Student: The target is a heme utilization protein, or possibly one domain of it. What stands out at its binding site?

Tutor: A phenylalanine, the site's only aromatic residue, set in a strand near a methionine and small glycines. All the structures and binding outcomes we discuss come from computation, not measurement.

Student: Here is the target: MEATMIRQAAVVLAAVGSVMAAGMAQAASFDGNWSVLLTTSKGNCDKAYRFPVLVSGGRISYAGQSGATAQGGVNPSGQVSARFARGGDTLAASGRVKGDFGMGTWQSPTRECAGSWTAEKR

And the starting minibinder: DEEEEELEKYVKEIKKNFDKLNEKMSEEVIEKIFDILDKIKKKYPKEEYAEALEKYGLAPQFSGYLENQ

Modelled complex:
Amino acid sequence: MEATMIRQAAVVLAAVGSVMAAGMAQAASFDGNWSVLLTTSKGNCDKAYRFPVLVSGGRISYAGQSGATAQGGVNPSGQVSARFARGGDTLAASGRVKGDFGMGTWQSPTRECAGSWTAEKR
Amino acid sequence: DEEEEELEKYVKEIKKNFDKLNEKMSEEVIEKIFDILDKIKKKYPKEEYAEALEKYGLAPQFSGYLENQ
């Protein structure tokens, strides 16, 4: 009369593992090295400035030599939200990537400048 | 001639929408620009669209997009 107690334990463990794996595969489609061009439309910042960015696991990091840091990411649908900082200056950027290209806007309250950005994957 | 007029209209429309983007972030405006860029890449050779982009001051922003065909 001991065969009835075993049936319930095996079914519960199989269902949990399947759900978590499906959500993570989309972030890697934008991973790689990107070249970002900032163009200034408001304020007296440089007219144009190009710098490298690394996207890894959907997360953005600064890949250049100036000692800047970056936070933010690219979601599976290609929406971009990022913040960059260097020596008290900050810049916030938002936009969209599609395939190997992106574009959007940026602003820096600390420099009182704003503009647009474009990006290409290398 | 009709192809040159079409390319000029596409690049003008990119310029117009990019200027709108500088006023206010809009995903709809970005999507329009991507759609136009895709049409240009499919139909026109590099020397034609490079000249048109330069005429409207858009070569720095978009020449890399069009070089990676």

How do they meet?

Tutor: The binder lays helices across the target's strands. Its Ile30, Ile33, Phe34 and Phe62 gather around target Met103, while its Phe34 and Tyr65 touch that phenylalanine, Phe101. Each round is compared with the working design, the best so far.

Student: What comes of replacing Ile30 with Met, in the binder's second helix?

Tutor: It is predicted to weaken binding. Met keeps the contacts with target Gly95 and Met103 and reaches Arg96, while binder Glu27 trades its hydrogen bond to Gln79 for a salt bridge with Arg96. Compact, branched Ile may simply fit better, and it stays.

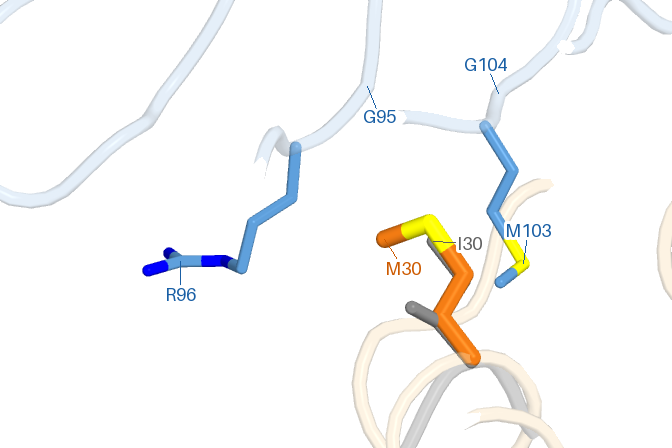
Ile30 to Met near target Gly95, Arg96 and Met103, with the old side chain gray, the new one orange and target residues blue. Here and below, any dashes link polar atoms that lie close in one sampled model; some don't hold up in repeat predictions, and the text doesn't count them.

Student: And Tyr65 to Ile, in the fourth helix?

Tutor: Predicted binding is about the same. Tyr rests against target Phe101, whereas Ile only grazes Glu120. The tyrosine's contact seems to bring little net benefit, but without a gain the replacement is dropped.

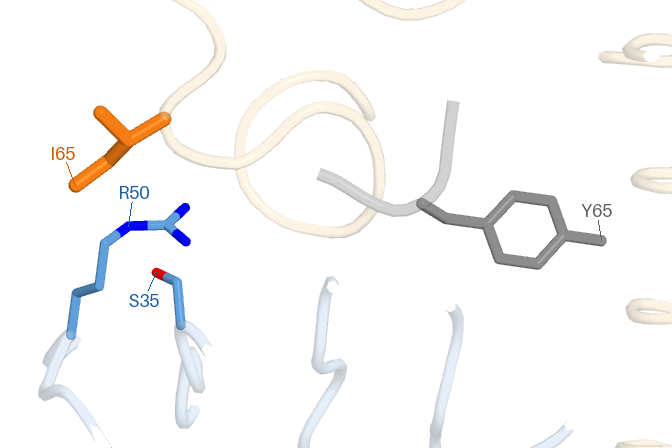
Tyr65 to Ile, with target Ser35 and Arg50.

Student: Back in the second helix, what about Glu27 to Met?

Tutor: That leaves predicted binding essentially unchanged. A hydrogen bond to target Gln79 gives way to packing on Gly95, perhaps an even trade. Glu stays.

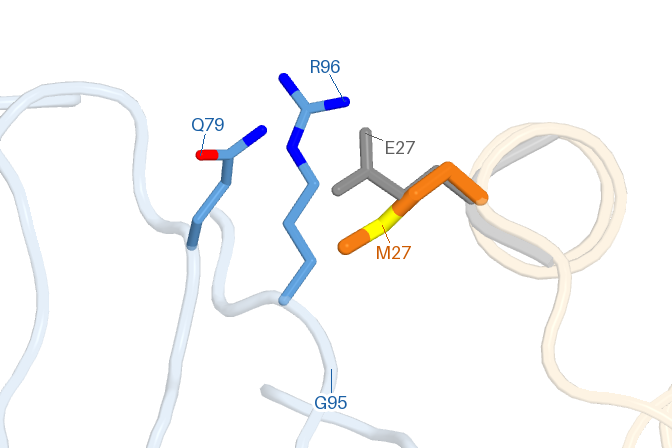
Glu27 to Met beside target Gln79, Gly95 and Arg96.

Student: Glu31 to Ser, a turn further along?

Tutor: No real change in binding is predicted. Glu only brushes target Arg96 and Lys98, so there is probably little to lose when the shorter Ser makes no lasting contact. It is not adopted.

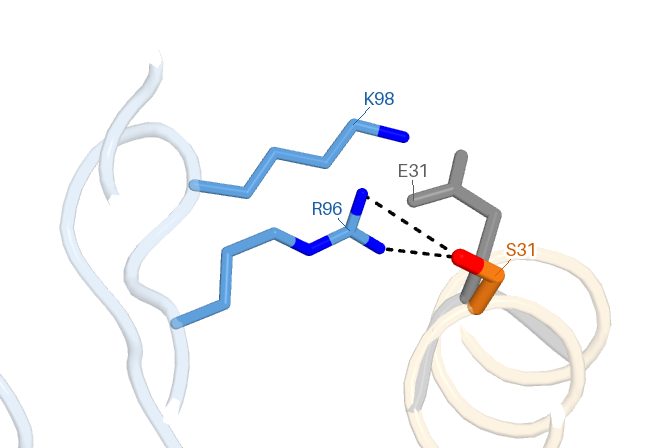
Glu31 to Ser near target Arg96 and Lys98.

Student: How does Gln61 to Ser fare, in the loop before the fourth helix?

Tutor: Binding is expected to hold level. Both residues pack against target Thr118 and make a backbone hydrogen bond to it, which needs no particular side chain. Gln remains.

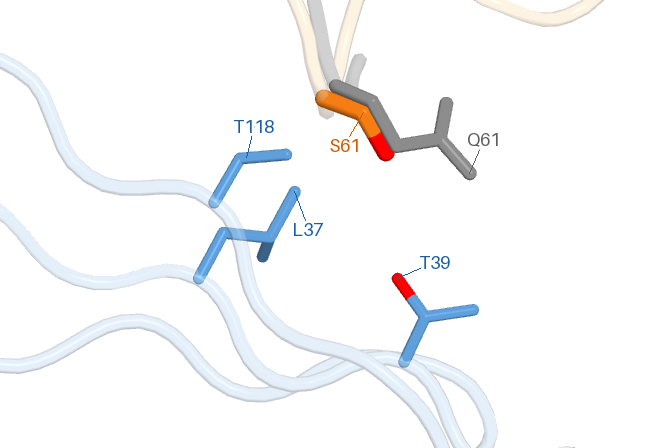
Gln61 to Ser beside target Leu37, Thr39 and Thr118.

Student: Now Phe34 to Glu, together with Gly64 to Val in the fourth helix.

Tutor: The pair is predicted to weaken binding. Phe34 covers target Lys98, Phe101, Gly102 and Met103; Glu keeps only Lys98 and adds a salt bridge to Arg96. Val64 gains packing and a backbone hydrogen bond at Glu120, while binder Asp38 loses its salt bridge to Lys98. Uncovering the nonpolar patch is a plausible cost, though the two effects cannot be separated. Neither is kept.

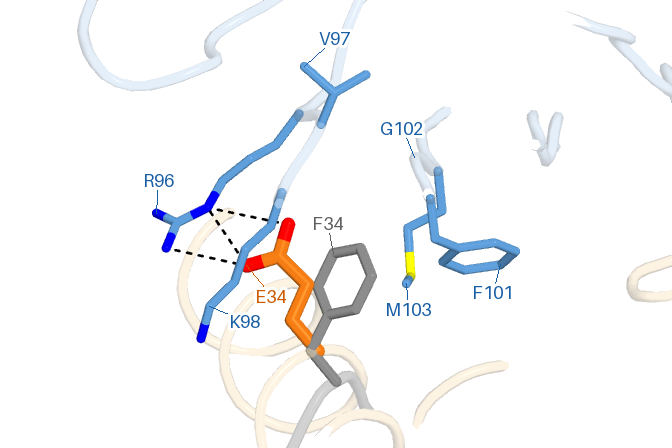
Phe34 to Glu, with target Arg96, Lys98, Phe101 and Met103.

Student: What about Phe34 to Met alone?

Tutor: Predicted binding hardly moves. Met still covers target Lys98, Phe101 and Gly102, and although it leaves Met103, binder Phe18 picks up that contact. A sizeable nonpolar side chain appears sufficient. The working design retains Phe.

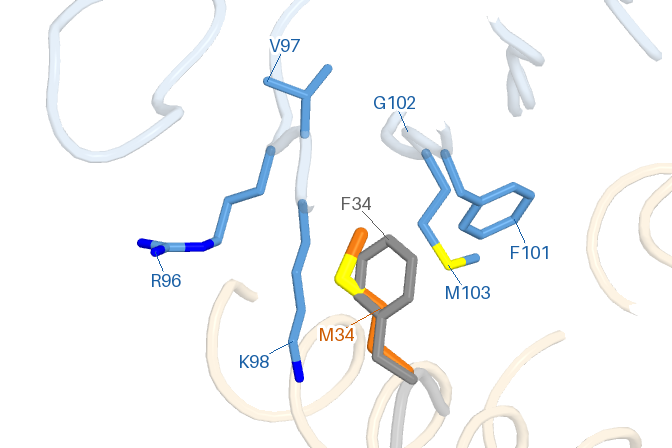
Phe34 to Met against target Lys98, Phe101, Gly102 and Met103.

Student: Take Met25 to Trp, in the loop after the first helix, with Glu27 to Pro.

Tutor: Together they are predicted to weaken binding greatly. Trp keeps target Gly95 but exchanges Thr105 for Ser94, Pro loses hold of Gln79, and the salt bridge from binder Asp38 to Lys98 disappears. The bulky ring or the constrained proline backbone could be responsible. Both are discarded.

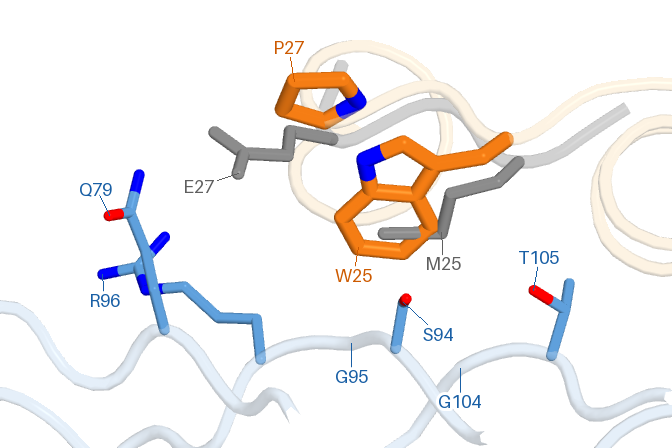
Met25 to Trp and Glu27 to Pro near target Gln79, Ser94, Gly95 and Thr105.

Student: And Tyr65 to Met?

Tutor: Little difference in binding is predicted. Met leaves target Phe101, and binder Phe18 and Asp38 lose their contacts with Ser116 and Lys98. A new backbone hydrogen bond from binder Gly64 to Glu120 may compensate. Tyr stays.

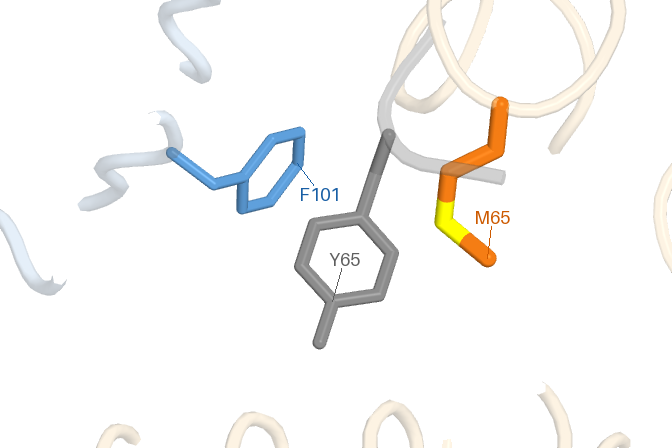
Tyr65 to Met near target Phe101.

Student: What happens with Leu21 to Tyr, in the first helix, plus Ile30 to Glu?

Tutor: A large weakening of binding is predicted, and the binder has no reliable placement. Originally Leu21 lies on target Gly104 and Thr105, and Ile30 on Gly95 and Met103. Glycines let a partner come very close, so a larger ring or a buried charge could be disruptive, but neither is tested alone. Both are rejected.

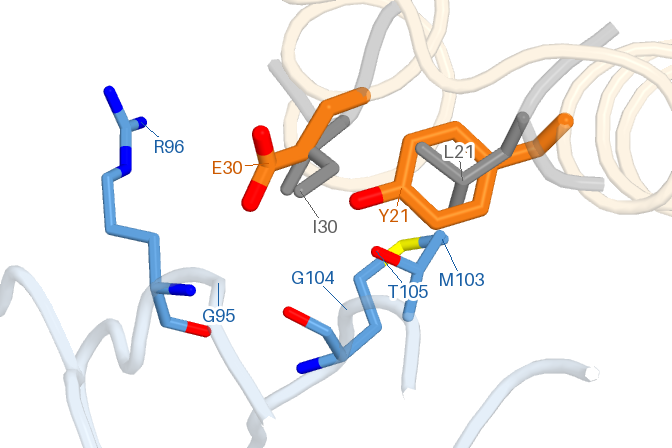
Leu21 to Tyr and Ile30 to Glu, with target Gly95, Met103, Gly104 and Thr105.

Student: Ile33 to Phe, in the second helix?

Tutor: This is predicted to weaken binding sharply, leaving the binding position uncertain. Ile33 sits against target Met103. Phe is also nonpolar, so size or shape is the likelier problem, whether at the interface or within the binder. Ile stays.

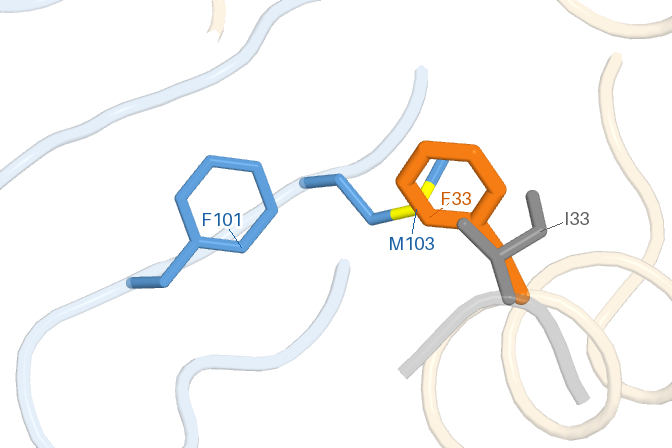
Ile33 to Phe near target Phe101 and Met103.

Student: And Tyr65 to Phe?

Tutor: It is predicted to strengthen binding, and joins the working design. The ring still meets target Phe101, and binder Gly64 gains a backbone hydrogen bond to Glu120. Met65 also allowed that bond without improving matters, so the advantage may lie in keeping the ring while shedding a polar hydroxyl.

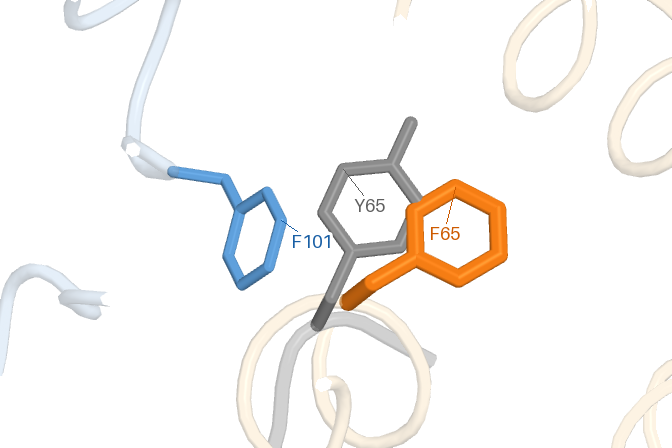
Tyr65 to Phe beside target Phe101.

Student: From there, Phe65 to Leu?

Tutor: Leu is predicted to weaken binding. It fails to hold target Phe101, and binder Phe18 slips off Ser116. Ile and Met missed Phe101 too, suggesting that this contact needs an aromatic ring. Phe is retained.

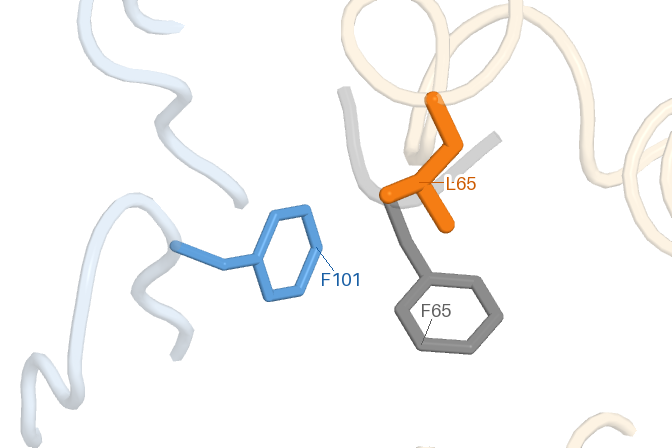
Phe65 to Leu near target Phe101.

Student: How about Gln61 to Arg?

Tutor: Binding is predicted to weaken considerably. The backbone hydrogen bond to target Thr118 survives and Arg reaches Thr39, but the binder shifts, taking its Phe65 off Phe101. New contacts from binder Phe34 to Val97 and Lys41 to Asp100 do not make up for it. Since Ser was tolerated, Arg's length or positive charge may be the trouble. Gln stays.

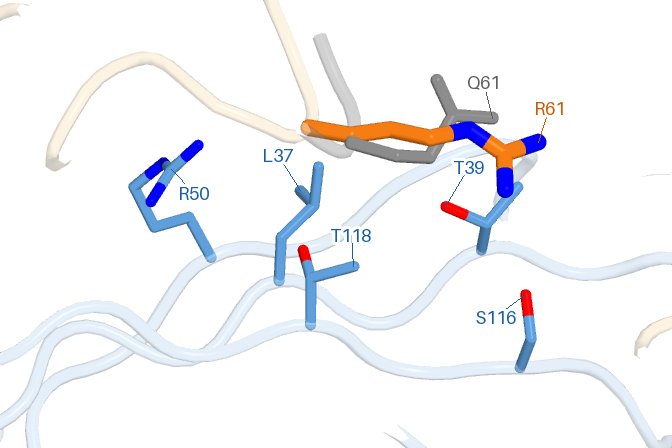
Gln61 to Arg among target Thr39, Arg50 and Thr118.

Student: In the first helix, Asn22 to Glu?

Tutor: That replacement is predicted to strengthen binding and is carried forward. Asn touches target Ser41 and hydrogen bonds to Ser116, including its backbone. Glu gives up Ser41 and the backbone bond, but still hydrogen bonds to Ser116 and packs against it. Elsewhere, binder Leu21 gains Met103 and Glu27 gains packing on Gln79 and Arg96, while Gly64 loses its bond to Glu120. Glu generally suits helices better than Asn, which may help; the contacts alone do not settle it.

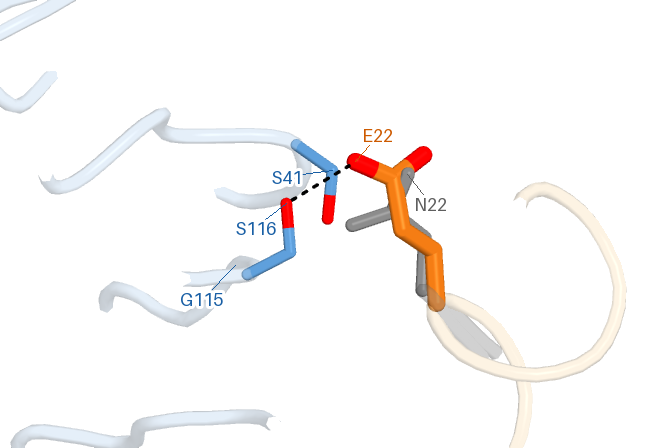
Asn22 to Glu near target Ser41, Gly115 and Ser116.

Student: What of Pro60 to Met in the loop, with Gly64 to Pro?

Tutor: The combination is predicted to strengthen binding, so both enter the working design. The old residues scarcely reach the target. Now Met60 packs on target Thr39, and Pro64 on Leu37, Thr118, Ala119 and Glu120. Binder Glu67 gains a salt bridge with Arg50, though Phe18 and Glu22 lose some packing. Proline may fill space and steady the helix's start, but the credit cannot be divided.

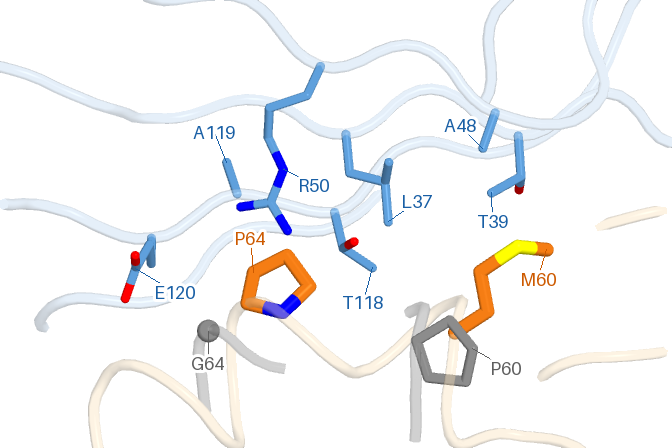
Pro60 to Met and Gly64 to Pro, with target Leu37, Thr39, Thr118 and Glu120.

Student: And Phe34 to Tyr?

Tutor: The added hydroxyl is predicted to weaken binding. Tyr hydrogen bonds to the backbone of target Lys98 and Phe101, but loses packing on Arg96 and Val97. Binder Glu31 gains a salt bridge to Lys98 while Asp35 and Asp38 lose theirs, and binder Leu37 leaves Phe101. The new bonds apparently fail to repay that rearrangement, so Phe stays.

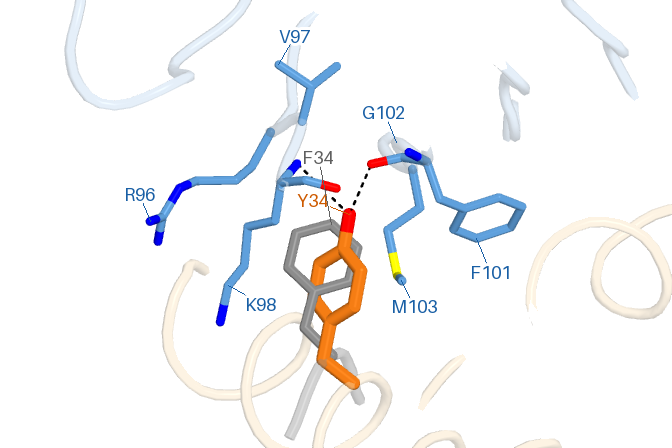
Phe34 to Tyr against target Arg96, Val97, Lys98, Phe101 and Met103.

Student: Which design comes out best?

Tutor: The one carrying Asn22 to Glu, Pro60 to Met, Gly64 to Pro and Tyr65 to Phe. It is predicted to bind far more strongly than the start, with a confidently modelled interface.

Its sequence is: DEEEEELEKYVKEIKKNFDKLEEKMSEEVIEKIFDILDKIKKKYPKEEYAEALEKYGLAMQFSPFLENQ

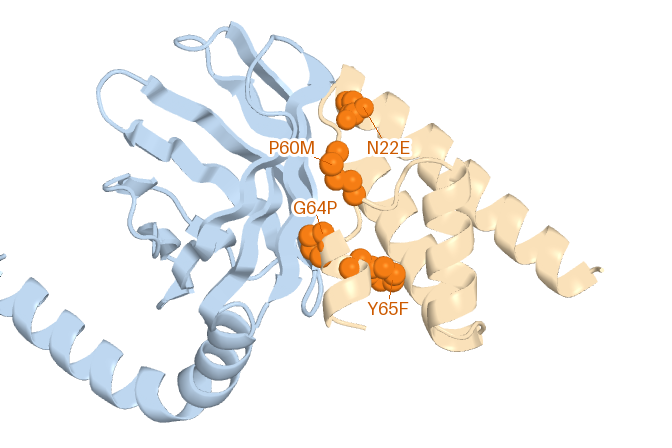
The final complex, with the target pale blue, the binder pale orange and side chains that differ from the start as orange spheres.

Student: So what does this target want from a binder?

Tutor: The predictions favor close nonpolar cover of target Phe101, Met103 and the neighboring glycines: Ile at binder positions 30 and 33, Phe or possibly Met at 34, and Phe at 65, with Leu21 and Met25 alongside. They also favor Glu22 at target Ser116, Met60 with Pro64 over the patch around Thr39 and Thr118, and a backbone hydrogen bond from position 61 to Thr118. Acidic binder residues pair with target Arg50, Arg96 and Lys98, although Glu27 and Glu31 appeared replaceable when tried.

They argue against Met at 30, Phe at 33, Arg at 61, and Tyr or the aliphatic residues tried in place of Phe65, as well as Tyr at 34. Glu at 30 or 34, large rings at 21 or 25, and Pro at 27 are suspect, but only on the evidence of paired replacements.